# Side-chain edits at the interface of a minibinder with a DUF167 protein

The surface covered by the binder centres on a target loop that carries leucine, methionine and proline. Charged side chains, mostly on strands, lie beside this loop, as does a hydrophobic patch where a strand meets a helix. The target is a DUF167 domain-containing protein from Candidatus Nanohaloarchaeota archaeon SVXNc. The binder, an 80-residue minibinder, meets it mainly through its second helix and the loop that follows.

Target sequence: MTEFYVKVNPGSEEFKIENGLMPEIYLISEPENGRANSELTEKLSQVLDSRVGIVSGAKSRRKKLVTDLTEKELEKRLSSIQ

Starting binder sequence: SRTPREKLDDLRRGVEAVRARRAAAGAPPEAESDDEFDALEDAMSELVRAVGLPVANFRRPPTLDDMERTLDRLERRLSQ

Predicted starting complex, target first:
Amino acid sequence: MTEFYVKVNPGSEEFKIENGLMPEIYLISEPENGRANSELTEKLSQVLDSRVGIVSGAKSRRKKLVTDLTEKELEKRLSSIQ
Amino acid sequence: SRTPREKLDDLRRGVEAVRARRAAAGAPPEAESDDEFDALEDAMSELVRAVGLPVANFRRPPTLDDMERTLDRLERRLSQ
């Protein structure tokens, strides 16, 4: 399992993933009641075609996540979003 | 309106300013984010996207050292 970090921007007009100093995830859902966190894990799991969970930072815009991908595979998939 | 080179130079000065401020206050270079650090991160991320620098660092939240390494990579990209 591989841990990784993303910056989350809730309340966006659309879901999207952008490159930056770290991966930036734009979520449509508002942050309240765990809605943005649920969208984050659901949408990233679909994009990465692998399970994604939140390890820490549930109330932070910088979140630590975990995936079943290897580090090498995760790097390849994240870099392809450009 | 500013060119990528001008943005890079502004960002490098900004990172140096944050590092100096944290050192003067006795804070470690890897102190948690503040408003000035966040503004640098956002502006640097925009430049990263504009020049097409590959792969964000996903292993840890960025530090000032990470920003300096990113500035060096941006410098090399703009020199190509």

All structures and outcomes described here are computed predictions, untested by experiment. Each trial applies one or more edits to the template, meaning the best binder design so far, and is compared with it.

## The second helix and the adjoining loop

Trial 1 makes V48A in the second helix, where Val48 rests against target Gly20. In silico, V48A should raise affinity for the target. Ala48 has no lasting target contact, but binder Glu41 gains packing and a salt bridge with target Lys7, while binder Asp42 comes near the like-charged target Glu24. The smaller side chain may let the helix settle more favourably. V48A is carried forward.

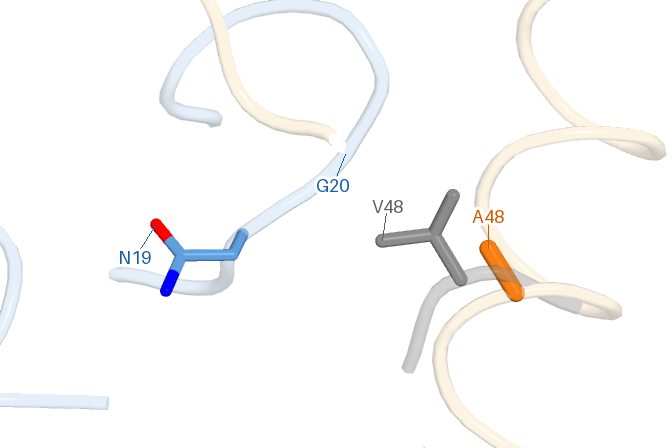
V48A near target Asn19 and Gly20, with the old side chain in gray, the new one in orange and target residues in blue. In every panel, a dashed line is a polar contact in that particular model; the description keeps to bonds found in a majority of the models.

Trial 2 makes R60F in the binder loop, where Arg60 only grazes target Tyr5. Here the edit sharply lowers predicted binding. Phe60 merely brushes target Tyr5 and Met22, binder Ser45 and Arg49 lose their bonds to target Glu24, and binder Glu41 stops packing against target Lys7. The ring apparently finds nowhere to bury itself in compensation, and the template stays.

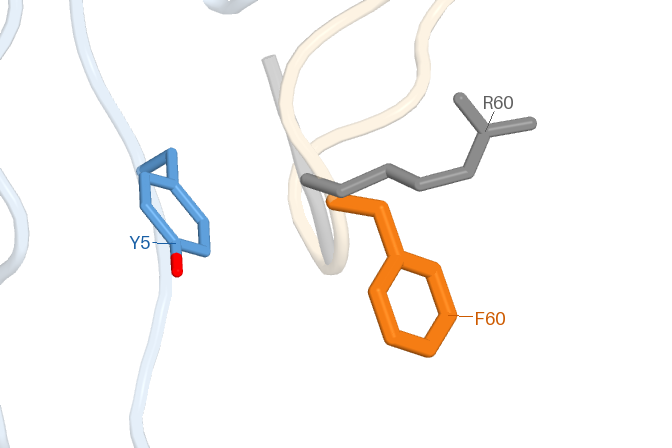
R60F beside target Tyr5.

Trial 3 makes R49H in the second helix. Arg49 lies against target Glu18 and Asn19, forms salt bridges with Glu18 and Glu24, and hydrogen-bonds to the Asn19 backbone. Built from the template, this variant is predicted to be much the weaker binder and is set aside. His49 hardly reaches target Glu18 and Asn19, and binder Arg59 loses its bridge to target Glu75. Histidine, shorter and mostly neutral, probably cannot span this acidic site.

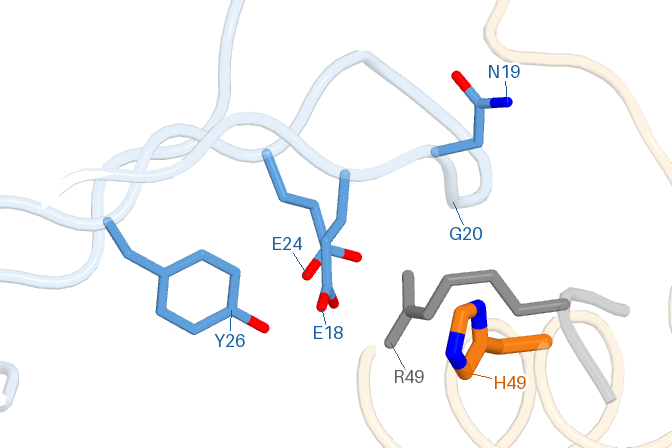
R49H with target Glu18, Asn19, Gly20, Glu24 and Tyr26.

Trial 4 makes P54Q+F58P in the binder loop. Pro54 has no consistent target contact. Phe58 sits among target Phe4, Pro23, Glu71, Leu74, Glu75 and Leu78, and its backbone hydrogen-bonds to that of target Tyr5. In silico, the pair should greatly lower affinity, and neither edit is kept. The binder takes a different pose, with Gln54 unengaged and Pro58 just skimming target Leu21 and Met22. Proline lacks both the aromatic ring and a backbone amide hydrogen, which could matter, but this trial does not separate the edits.

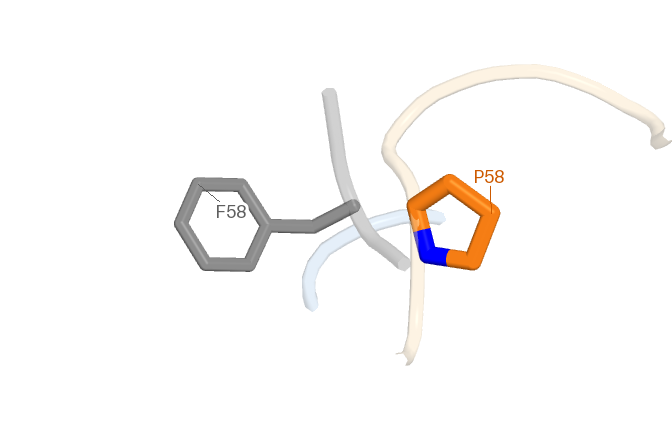
F58P, with the old binder superimposed on the new pose and no target residue near enough to draw.

Trial 5 makes R49A, removing the helix side chain that engages target Glu18, Asn19 and Glu24. Here modelled binding falls steeply, so the template stands. Ala49 holds no stable contact, binder Ser45 loses its hydrogen bond to target Glu24, and binder Glu41 its packing with target Lys7. Together with R49H, this suggests that the site needs arginine's reach and positive charge.

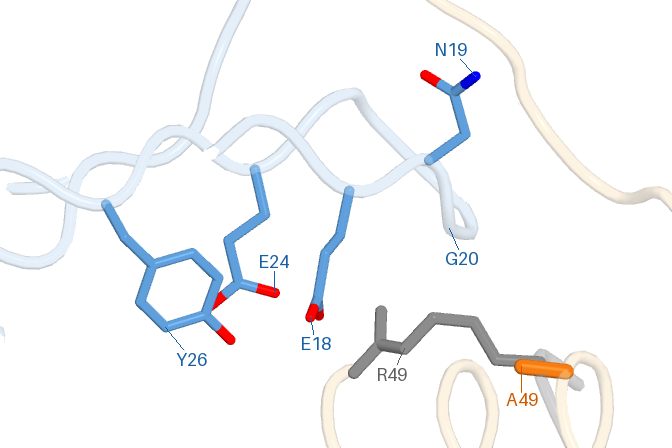
R49A with target Glu18, Asn19, Gly20, Glu24 and Tyr26.

## The binder loop, from target Leu21 to the hydrophobic patch

Trial 6 makes P62F at a loop proline that lies against target Leu21 and Met22. Compared with the template, the variant is computed to be a far weaker binder and is dropped. Phe62 keeps the same partners, and binder Asp38 gains bonds to target Lys7 and Arg61. However, binder Ser45 loses contact with target Gly20, and binder Arg49 with target Asn19. The larger ring, or the loss of proline's rigidity, may shift the second helix.

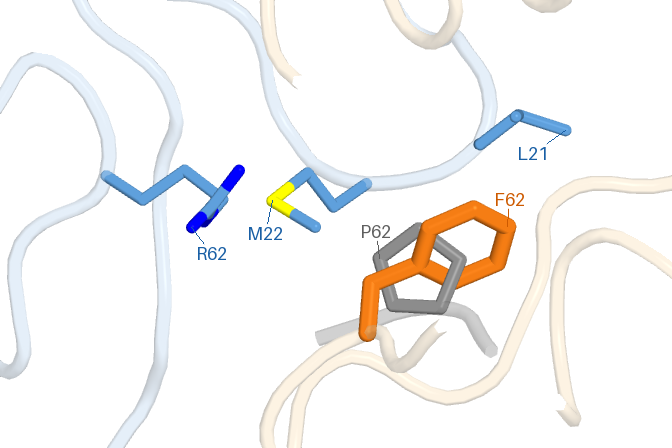
P62F with target Leu21, Met22 and Arg62.

Trial 7 makes N57W in the loop, where Asn57 forms a backbone-to-backbone hydrogen bond with target Leu21. In silico, N57W should lower affinity by a wide margin, and it is not kept. Trp57 retains that bond and adds packing against Leu21, and new contacts to target Leu21 and Glu3 appear elsewhere. Yet binder Glu41 parts from target Leu21, and binder Ser45 from target Gly20 and Glu24. The indole plausibly competes with the second helix for room.

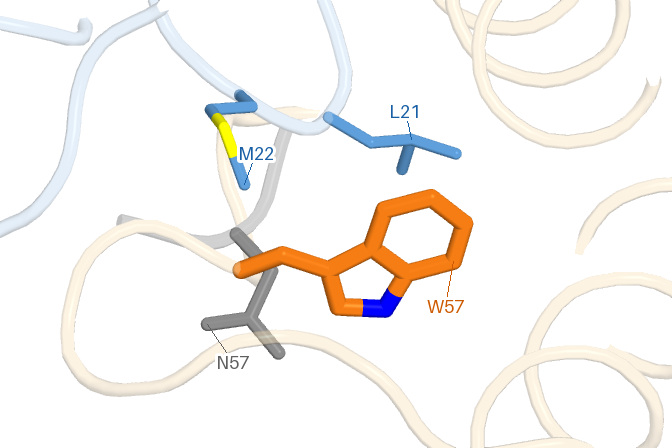
N57W with target Leu21 and Met22.

Trial 8 makes R59A in the loop, where Arg59 leans on target Glu71 and forms salt bridges with Glu71 and Glu75. Here the edit lowers predicted binding and is discarded. Ala59 only brushes target Tyr5, and binder Phe58 loses contact with target Leu74. Charge pairing with the acidic target helix probably helps to seat the neighbouring ring as well.

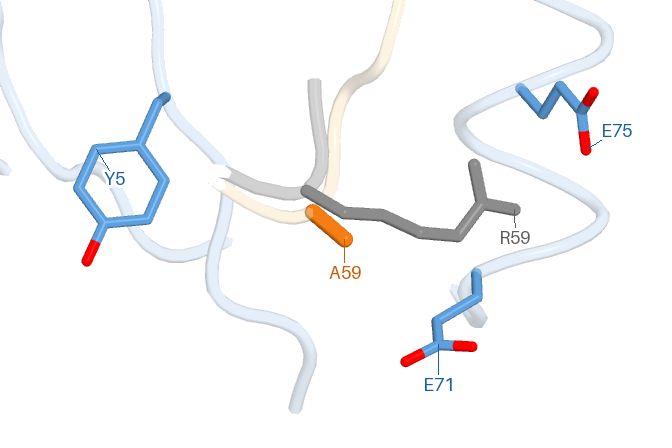
R59A with target Tyr5, Glu71 and Glu75.

Trial 9 makes R49K+F58A, changing both the helix arginine that bridges target Glu18 and Glu24 and the loop ring in the hydrophobic patch. The variant is expected to bind far more weakly than the template, which stays. The pose changes, leaving Lys49 without a steady partner and Ala58 in glancing contact with target Leu21 and Met22. Disturbing both anchors at once may leave too little to hold the original orientation.

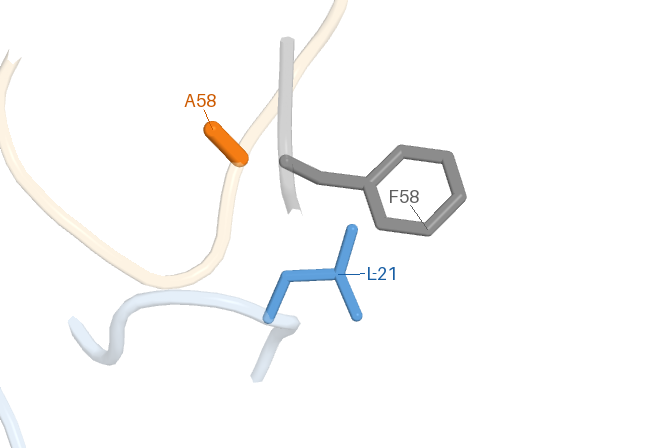
F58A near target Leu21, with the old binder superimposed on the new pose.

Trial 10 makes F58R, replacing the ring that contacts target Phe4, Pro23, Leu74 and Leu78. In silico, F58R should lower affinity, and it is not adopted. The binder takes another pose, in which Arg58 has left the patch and forms a backbone-to-backbone hydrogen bond with target Met22. Despite the glutamates nearby, a charged group seems ill suited to this largely nonpolar site.

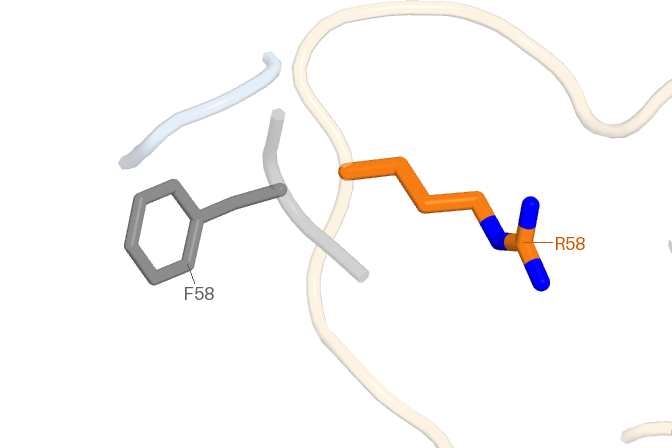
F58R, with the old binder laid over the new pose and no target residue near enough to draw.

Trial 11 makes F58A alone, removing the ring from the same patch. Here computed binding drops, and the template is retained. Ala58 only skims target Leu21 and Met22, binder Ser45 loses its bond to target Glu24, and binder Arg49 its packing with target Glu18. A methyl group is probably too small to fill the site. The loss is milder than with R49K+F58A, which suggests that lysine does not fully replace Arg49.

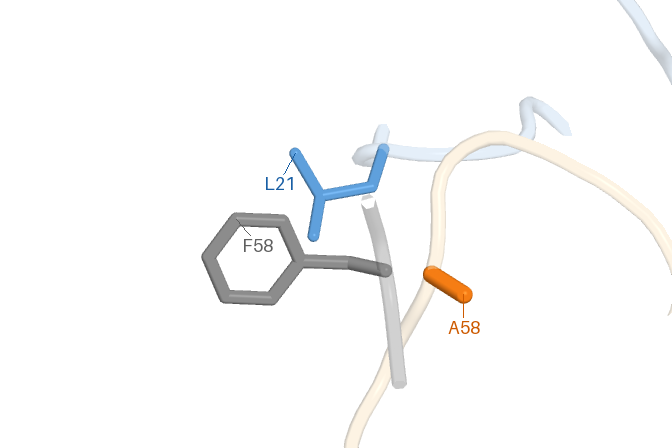
F58A beside target Leu21, with the old binder laid over the new pose.

## The second helix against target Lys7 and Arg62

Trial 12 makes F37Y+E41K in the second helix. Phe37 lightly touches target Arg62, while Glu41 lies against target Lys7 and Leu21 and forms salt bridges with Lys7 and Arg62. The variant is predicted to be much weaker than the template as a binder and is rejected. It cannot be placed reliably on the target, so no new contacts can be described. Repulsion between Lys41 and the basic target residues is a plausible cause, though neither edit is isolated.

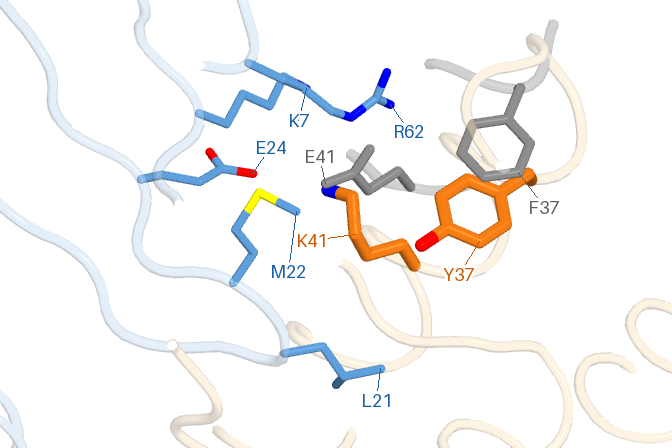
F37Y+E41K with target Lys7, Leu21, Met22, Glu24 and Arg62.

Trial 13 makes E41Y at the glutamate that pairs with target Lys7 and Arg62. In silico, E41Y should lower affinity, leaving the template in place. Tyr41 lies against target Lys7, Leu21 and Met22 and hydrogen-bonds to the Met22 backbone. These contacts apparently do not repay the lost salt bridges.

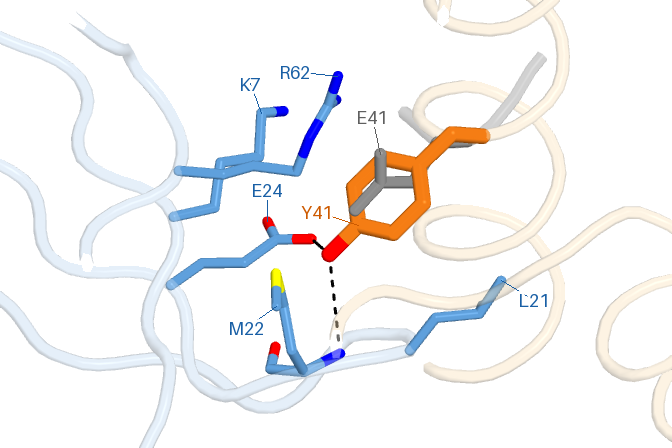
E41Y with target Lys7, Leu21, Met22, Glu24 and Arg62.

Trial 14 makes E41L, giving that same salt-bridging position an aliphatic side chain. Here the edit reduces predicted binding and is not kept. Leu41 contacts target Lys7, Leu21 and Met22, while binder Arg49, Arg59 and Met67 lose interactions with target Asn19, Glu75 and Leu21, respectively. Every replacement tried at position 41 removes the negative charge, which is likely what this basic surface favours.

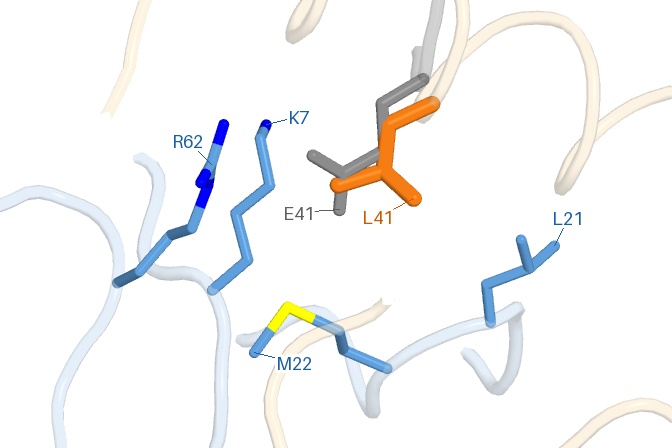
E41L with target Lys7, Leu21, Met22 and Arg62.

## Binder loops at the patch and along the target backbone

Trial 15 makes S33P+F58I. Ser33, in the loop before the second helix, grazes target Arg62, and Phe58 occupies the hydrophobic patch. Built from the template, the variant is predicted to bind about as strongly, and neither edit is carried forward. Pro33 now rests on target Arg62, and binder Asp38 gains salt bridges with target Lys7 and Arg61. Ile58 keeps the backbone bond to target Tyr5 and the packing with Phe4, Pro23, Leu74 and Glu75, but not with Glu71 or Leu78. A sizeable aliphatic group may therefore serve here, although S33P could be offsetting a cost.

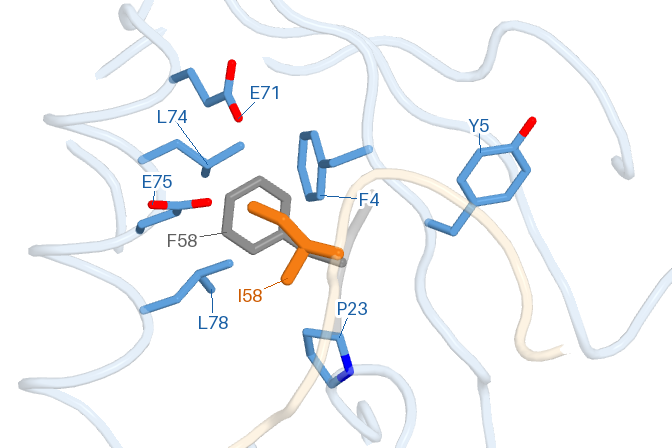
F58I with target Phe4, Tyr5, Pro23, Glu71, Leu74, Glu75 and Leu78.

Trial 16 makes V55T in the loop, where Val55 lies against target Gly20 and Leu21. In silico, V55T should raise affinity. Thr55 still contacts Leu21 and now hydrogen-bonds to the Gly20 backbone, while binder Asp38 gains a backbone hydrogen bond to target Lys7. Threonine has nearly the shape of valine, so it probably satisfies a polar backbone group without upsetting the fit. V55T joins V48A in the template.

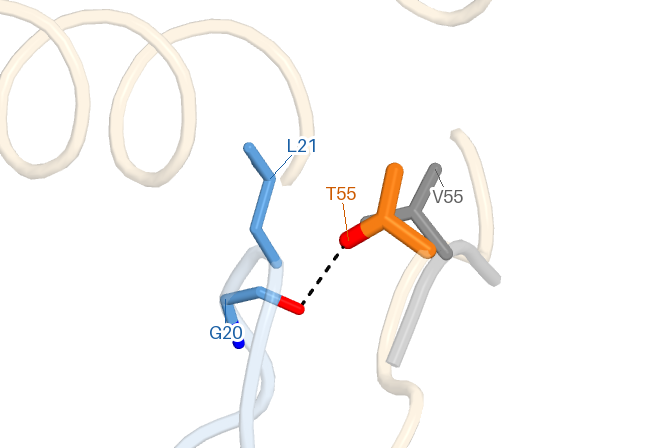
V55T with target Gly20 and Leu21.

Trial 17 makes L11A+P54Q, in the first helix and the loop respectively, where neither old residue has a stable target contact. Here the pair raises predicted binding, and both edits enter the template. Ala11 makes no lasting contact, and Gln54 only brushes target Asn19 and Gln82. However, the backbones of binder Leu53, Thr55 and Ala56 gain hydrogen bonds to target Asn19, as Ala56 gives up its packing there. Removing proline may let the loop wrap around Asn19, but neither edit can be credited alone. The result also points to F58P as the likelier cause of the loss in trial 4.

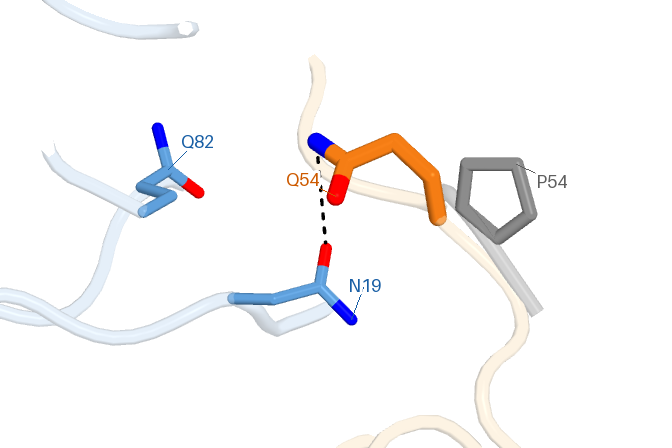
P54Q with target Asn19 and Gln82.

Trial 18 makes N57D at the loop residue whose backbone pairs with that of target Leu21. The variant is computed to be neither a clearly stronger nor a clearly weaker binder, so the template is unchanged. Asp57 keeps the same bond. Because the contact runs through the backbone, a side chain of similar size seems tolerated where bulky tryptophan is not.

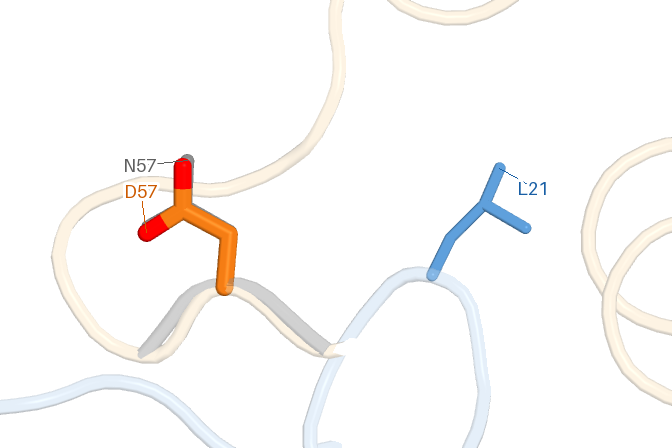
N57D beside target Leu21.

## The interface as a whole

The best design overall comes from trial 17 and carries L11A+V48A+P54Q+V55T. It is predicted to bind far better than the starting design, and its interface is modelled with confidence.

Final binder sequence: SRTPREKLDDARRGVEAVRARRAAAGAPPEAESDDEFDALEDAMSELARAVGLQTANFRRPPTLDDMERTLDRLERRLSQ

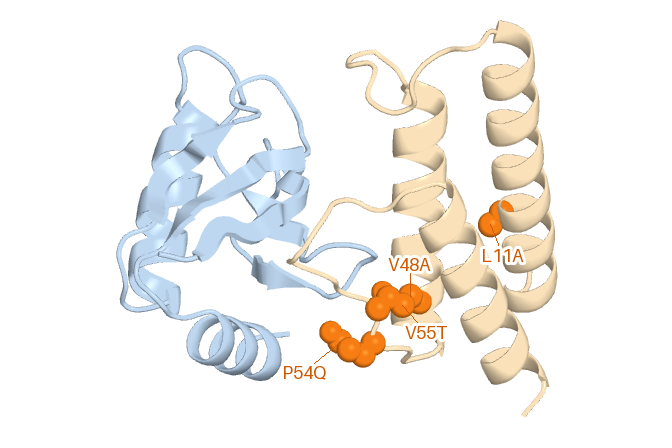
The final complex, with the target in pale blue, the binder in pale orange and side chains that differ from the start as orange spheres.

The predictions favour a sizeable hydrophobic side chain at binder position 58, seated among target Phe4, Pro23 and Leu74. Phenylalanine serves, as does isoleucine when accompanied by S33P. They also favour complementary charges: binder Arg49 for target Glu18 and Glu24, binder Arg59 for target Glu71 and Glu75, and binder Glu41 for target Lys7 and Arg62. Near target Asn19 to Leu21, they prefer a small residue at binder position 48, threonine at 55, and a loop whose backbone can hydrogen-bond to the target. Binder Met44, Pro62 and Met67 cover target Leu21 in the final model.

The predictions argue against shortening binder Arg49 or Arg59, removing the charge at 41, or placing a small or charged residue at 58. They also disfavour large aromatic side chains at loop positions 57, 60 and 62, each of which comes with lost contacts along the second helix.